Minibinder design notes: dynein light chain from Alveolata

The target was a dynein light chain from Alveolata, a small protein best known as a subunit of the dynein motors that move along microtubules. The sequence used may be only one domain of it. The binder was a 76-residue minibinder. Every structure here is a computer model, and whether a mutation helped, hurt or did nothing for binding was also judged by computation, never at the bench.

Target sequence: MFAKRGRFECQGVISLFKNERRSFCEVAQFIKKEFDKAFQGAWHVFVGKHFGAWVTYEAHKLVYFHIGQAGFLIYKHG

Starting binder sequence: QLIEAISPDGLLHTYFDENGNEVVYIDAADASEEQKRVLARTFREIILLLNFGRVRVKVTEDENGIRLIIEKIKPQ

The two are predicted to dock like this:
């Protein structure tokens, strides 16, 4: 099953890529809800074009990346 | 390059495959199969959303992580 292209379902980001308008806050909320469901602890998510961050995080529980001009910071703390 | 990653613990890697497709690999060796599926679904959705449908995202999984292969949809 994993090897097949599958249908996917994502609350808060339902097949809206063709409409192409979502706020960064809505995207951050989607990510947090998915991570809170699947992983233990409190997750924090920042999405934006330009931001600085200074955070305490659990080892191996932080990622930062860009997709286009949008930066994403996802980490666990608390 | 569509995705740039900076991870202090080296959990997210990007590279290009032999066909020129951008690939995102997420190290999730300590994750369950369900957790890997959530990671794959989450990243696939945000990549699709932020590229306005101009890409296909294929997902494969191995014992240590997940791989998202990003194929640009070329105009004909």
């Amino acid at each position: 099953m994993f090897a097949k292209r599958g249908r996917f379902e994502c609350q808060g980001v339902i097949s809206l890529f063709k409409n192409e308008r979502r706020s960064f806050c809505e995207v951050a909320q989607f990510i947090k809800k998915e991570f809170d469901k699947a992983f233990q602890g409190a997750w924090h998510v920042f999405v934006g074009k330009h931001f600085g961050a200074w955070v305490t995080y659990e080892a191996h529980k932080l990622v930062y990346f860009h997709i286009g001009q949008a930066g994403f910071l996802i980490y666990k703390h608390g | 390059q569509l995705i740039e990653a900076i991870s202090p613990d080296g959990l997210l890697h990007t590279y290009f495959d032999e066909n020129g497709n951008e690939v995102v690999y997420i190290d999730a060796a300590d994750a369950s199969e369900e957790q890997k599926r959530v990671l794959a679904r989450t990243f696939r959705e945000i990549i699709l959303l932020l590229n306005f449908g101009r890409v296909r995202v294929k997902v494969t999984e191995d014992e240590n992580g997940i791989r998202l292969i990003i194929e640009k949809i070329k105009p004909q």

The site combined a helical face (F24, V27, F30, I31, E34, F35 and A38) with strands that offered L62 to I67, A70 and F72. Most of it was greasy and rich in aromatic rings, with a few polar or charged points such as E34, H60 and H66. In the starting model, the binder's first strand ran along the target strand at Y64 to G68, held by backbone hydrogen bonds from L2, E4 and I6. Its long helix, from about Q35 to L50, laid V38, L39, T42, I46 and L50 over the hydrophobic surface. At the edges, binder R41 formed a salt bridge with target E34, and the side chain of Q35 hydrogen-bonded to the backbone of A38.

The first mutant carried E4R, on the binder's first strand, and it came out ahead in the prediction, becoming the running best. E4 had met the target only through a backbone hydrogen bond with H66. R4 kept that bond and also laid its side chain against H66. A likely reason is that arginine's longer side chain offers more surface to the histidine ring. A contact between Q35 and A38 was lost, though the glutamine's hydrogen bond there remained.

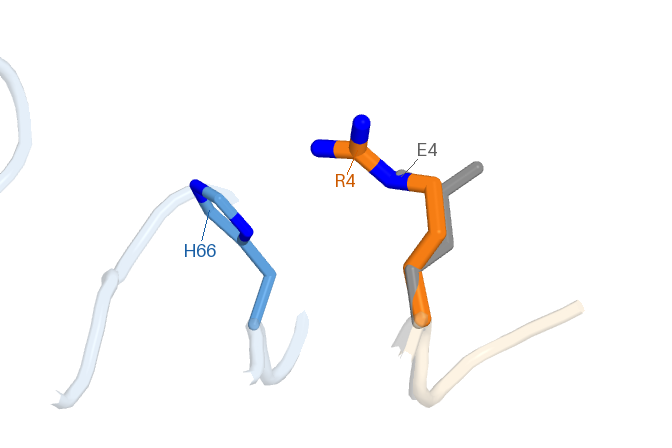
Close-up of E4R with target residue H66; the old side chain is gray, the new one orange and the target's residue blue. These views use one predicted model apiece and draw its polar contacts as dashes; the text counts only contacts that most of the models share.

The next mutant, L11Q, changed a loop residue near the strand, and it came out behind. L11 had rested on target residues H60 and V63, whereas Q11 held no lasting contact with the target. The whole binder also shifted in the model, and V38 and F52 lost their contacts with E34 and L16. Glutamine is polar, so it was probably a poor replacement for a greasy side chain beside V63. The running best still had L11.

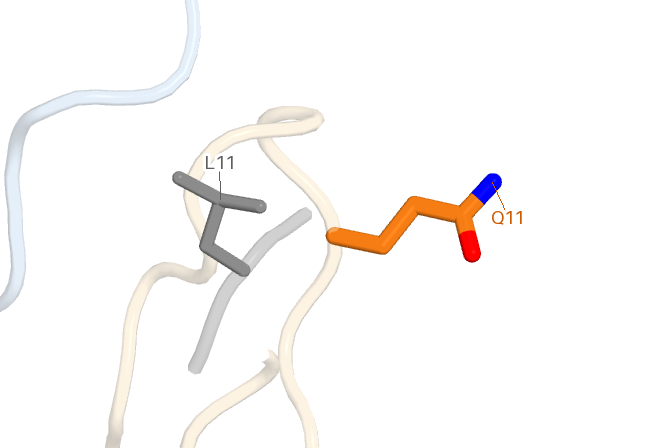
Close-up of L11Q, with the old binder laid onto the new pose; no target residue is close enough to be drawn.

Q35H, at the start of the helix, came out far behind in the prediction. Q35 had used its side chain to hydrogen-bond to the backbone of A38 while resting on F39. With H35, the model gave no placement of the binder reliable enough to read contacts from. Histidine's stiffer ring may not replace the flexible glutamine side chain, but the missing pose leaves that unproven. Q35 stayed.

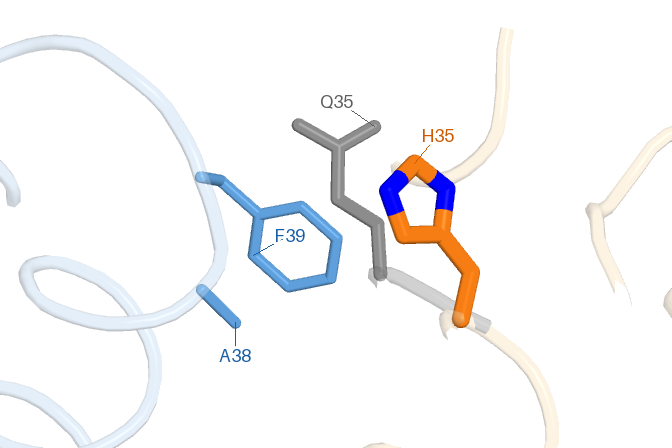
Close-up of Q35H with target residues A38 and F39.

N51L, near the end of the helix, came out far ahead and became the running best. N51 had made only glancing contact with target I67, while L51 sat firmly against it. Elsewhere, I46 picked up F30 and F65, and L11 gave up V63. Swapping a polar side chain for a greasy one beside an isoleucine is a plausible source of the large predicted gain.

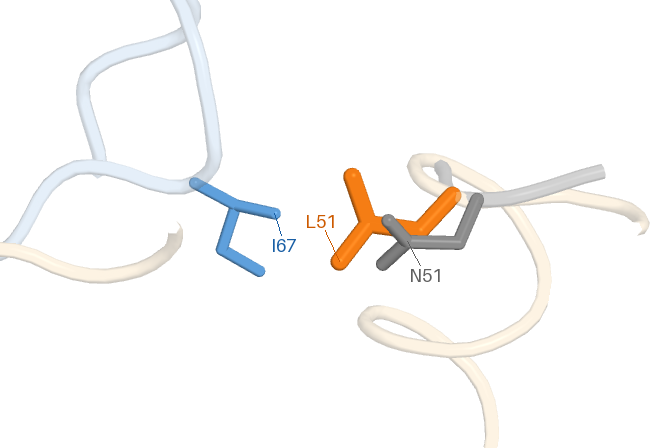
Close-up of N51L with target residue I67.

The next mutant combined three mutations, I3V on the first strand with L39M and L51I on the helix, and it came out far behind. V3 touched the target as lightly as I3 had. M39 kept F39 but lost F35, and I51 still rested on I67. L11 and Q35 even gained contacts, with V63 and A38. The lost F35 contact is the clearest change, but the three mutations were never separated, and the contacts do not account for so large a drop. I3, L39 and L51 were kept.

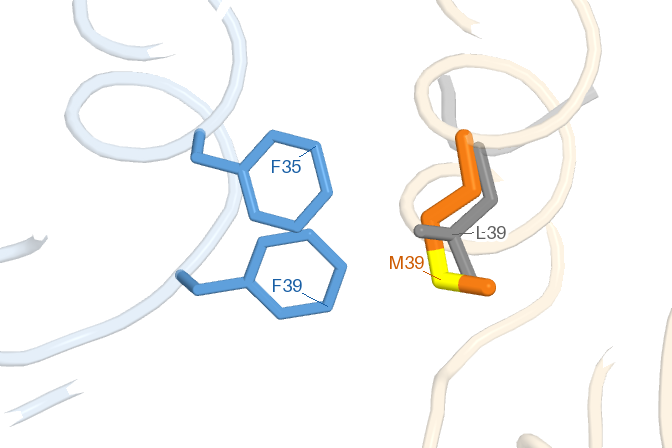
Close-up of L39M with target residues F35 and F39.

Q35N returned to the start of the helix, and it too came out far behind the running best. Here the local contacts looked healthy: N35 still hydrogen-bonded to the backbone of A38 and rested on both A38 and F39. The visible damage lay further along the helix, where I46 lost F30, F65 and I67. Asparagine is shorter than glutamine, so the helix may have had to move to keep the bond, at the expense of the greasy contacts. The running best kept Q35.

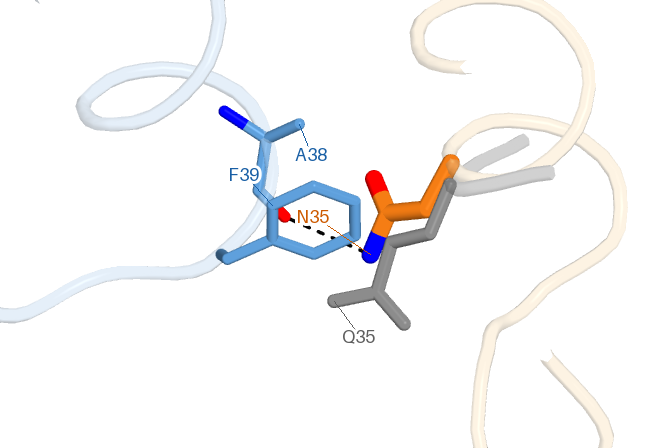
Close-up of Q35N with target residues A38 and F39.

Another triple mutant brought together R4L on the strand and F43L and E45D on the helix, and it came out behind. L4 kept the backbone bond with H66 but lost the side-chain contact that R4 had made. L43 held F65 but let go of F35, and D45 stayed on F30. L39 and T42 also lost F39 and I31. Smaller or shorter side chains at positions 4 and 43 may have given up useful surface, though the mutant cannot show which mutation mattered. All three were dropped.

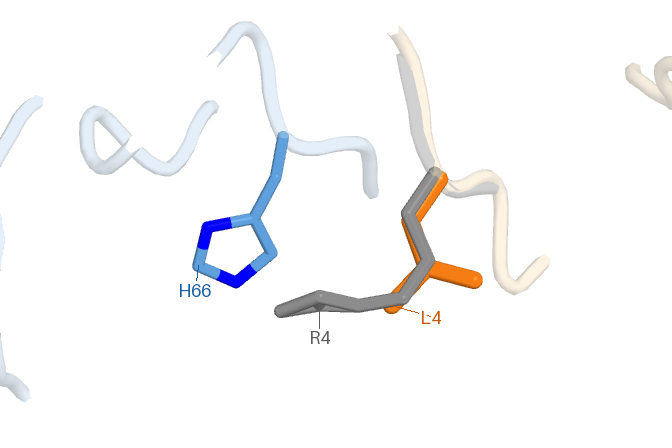
Close-up of R4L with target residue H66.

I6M, on the first strand, came out level with the running best. M6 kept everything I6 had: the backbone hydrogen bond with Y64 and the contact with its side chain. S7 gained a backbone bond with Y64 and a contact with V63, while D9 lost its side-chain bond to the backbone of H60. One greasy side chain had replaced another, which fits the lack of any clear change. I6 was retained.

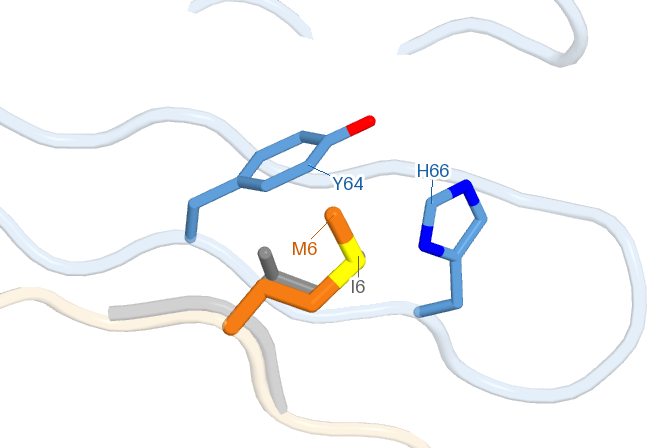
Close-up of I6M with target residues Y64 and H66.

Three helix mutations came next, T42V, E45T and L50M, and together they came out ahead, giving a new running best. T42 had touched only I31, while V42 reached F30, I31, E34 and F35. T45 kept the contact with F30 that E45 had made. M50 held I67 and F72 and added V27. Elsewhere, I3 gained I67 and L11 gained V63. Trading threonine's hydroxyl for a fully nonpolar side chain suits the greasy surroundings of position 42, but the gain belongs to the trio, since no mutant split it.

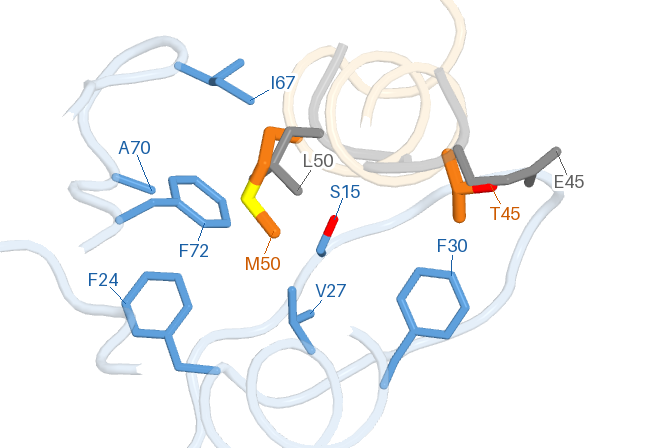
Close-up of L50M and E45T with target residues S15, F24, V27, F30, I67, A70 and F72.

I69V changed a residue on the binder's fifth strand, and it came out no different from the running best. Neither I69 nor V69 had a lasting contact with the target. L12 gained V63, without a visible benefit in the ranking. A small change between two greasy residues away from the interface would be expected to matter little. I69 stayed.

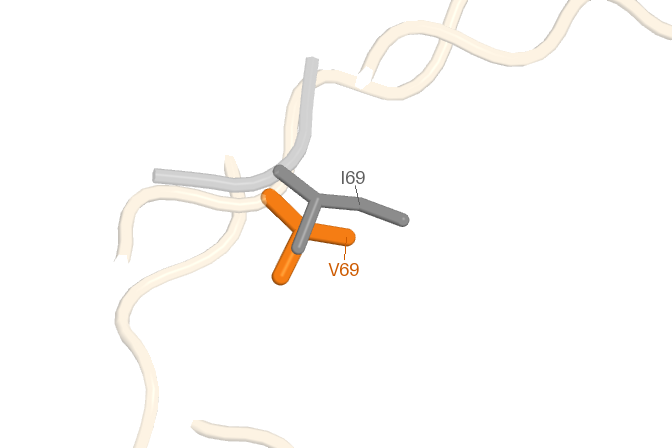
Close-up of I69V; no target residue is close enough to be drawn.

The next mutant joined L11V, L12I and F52Y, and it came out level. V11 rested on H60 and V63 just as L11 had, and I12 kept F65 while adding V63. Y52 lost the contact with S15 and only grazed I14 and F17, and D9 lost a hydrogen bond to the side chain of H60. Gains and losses may have cancelled out, but the combination hides any individual effects. The running best was unchanged.

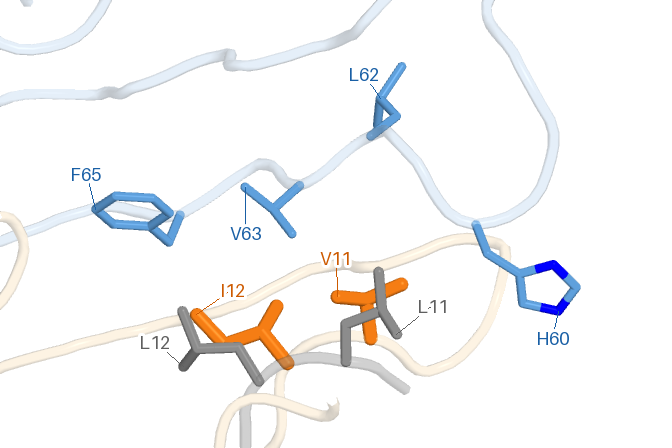
Close-up of L11V and L12I with target residues H60, L62, V63 and F65.

N64E placed a negative charge in a binder loop, and it came out even with the running best. Neither N64 nor E64 kept contact with the target, which is probably why the new charge made no clear difference. N64 was kept.

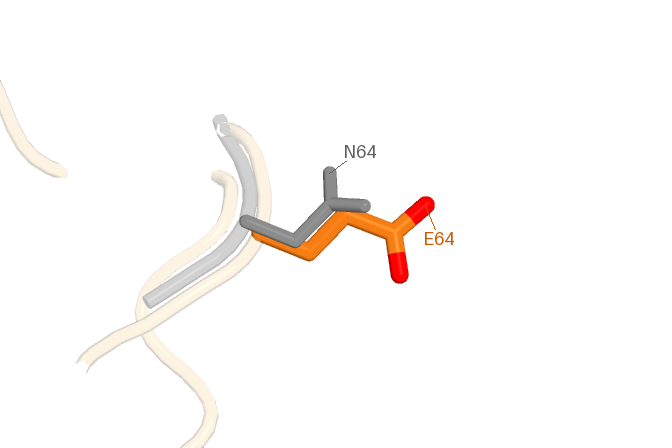
Close-up of N64E; no target residue is close enough to be drawn.

I6V went back to the first strand, and again the prediction showed no clear difference. V6 kept the backbone hydrogen bond with Y64 but, being smaller, no longer rested against that tyrosine. The ranking held without the side-chain contact, which suggests that the contact contributed little. I6 remained.

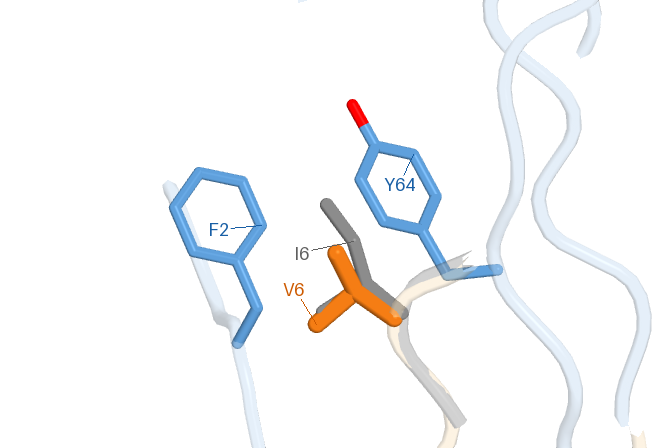
Close-up of I6V with target residues F2 and Y64.

L2Y, at the binder's N-terminal end, came out on a par with the running best. L2 met the target through a backbone hydrogen bond with G68, and Y2 did the same. The new aromatic ring found no lasting contact of its own, which fits the flat result. L2 stayed.

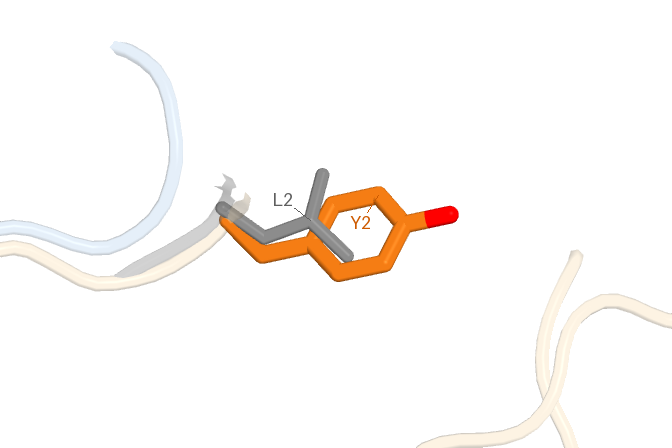
Close-up of L2Y; no target residue is close enough to be drawn.

I6T, L11F and L48M were then tried together, and the mutant came out level. T6 kept the backbone bond with Y64 but not the side-chain contact. F11 held V63 and exchanged H60 for L62, while M48 lost a faint touch on F17. S7, L12 and M50 gained contacts with L62, V63 and A70. Position 11 stayed greasy, which may have helped keep the ranking steady, but the three effects cannot be separated. None was carried forward.

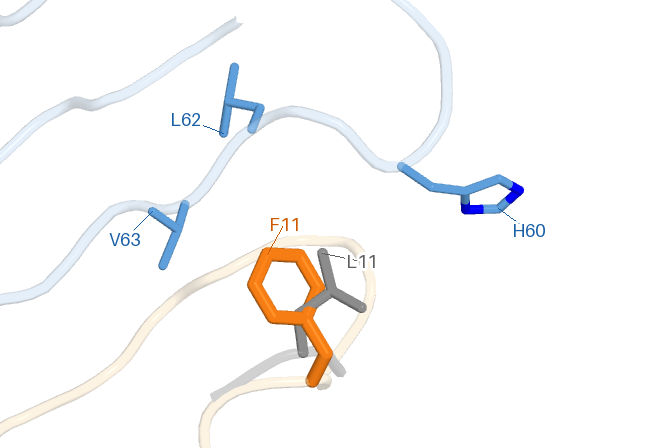
Close-up of L11F with target residues H60, L62 and V63.

I46F, in the middle of the helix, came out far behind in the prediction. I46 had touched F30, I31, F65, I67 and F72. F46 gained V27 but lost F65 and I67, and V42 lost F30 and I31. The bulkier aromatic ring probably fitted this crowded spot poorly and disturbed its neighbor. I46 was kept.

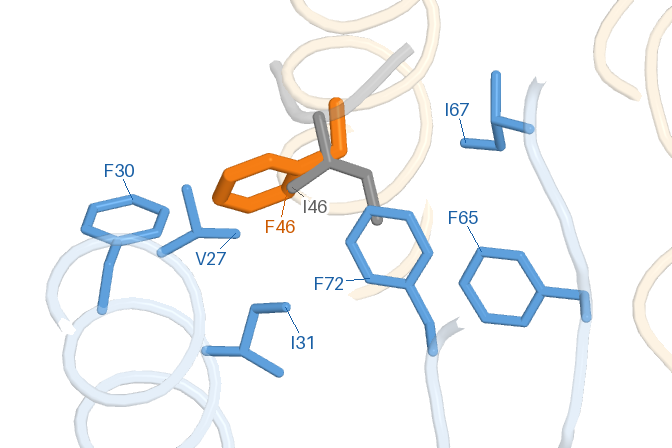
Close-up of I46F with target residues V27, F30, I31, F65, I67 and F72.

The best design overall was therefore the triple mutant T42V, E45T and L50M, built on E4R and N51L. It came out far ahead of the starting binder in the prediction.

Final binder sequence: QLIRAISPDGLLHTYFDENGNEVVYIDAADASEEQKRVLARVFRTIILLMLFGRVRVKVTEDENGIRLIIEKIKPQ

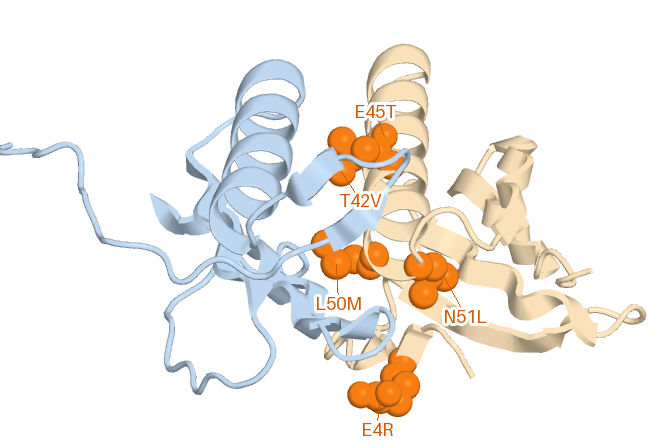
The whole final complex, with the target pale blue, the binder pale orange and the side chains that differ from the start shown as orange spheres.

The predictions favor a binder that pairs its first strand with the target at Y64 to G68 and covers the greasy surface with its helix. Position 46 carries much of that helix and favors isoleucine, not the bulkier phenylalanine. Position 51 favors leucine over polar asparagine; isoleucine there was tried only within a losing trio, so it remains unresolved. Valine at 42, threonine at 45 and methionine at 50 are supported as a set, not one by one.

Position 35 favors glutamine. Both histidine and the shorter asparagine fell far behind, even though asparagine kept the hydrogen bond to A38, so keeping one bond is no guarantee. On the strand, arginine at 4 was favored over glutamate beside H66, while leucine fell behind only in company. Position 6 looks tolerant: methionine and valine came out level, as did threonine within a trio, and all kept the backbone bond with Y64.

Position 11 wants a greasy side chain. Glutamine fell behind, while valine and phenylalanine held level within their trios. Changes at 2, 64 and 69 brought no side-chain contact and no predicted gain. The main things to avoid are polar side chains facing the greasy surface, extra bulk at 46 and any replacement of Q35 that merely resembles it.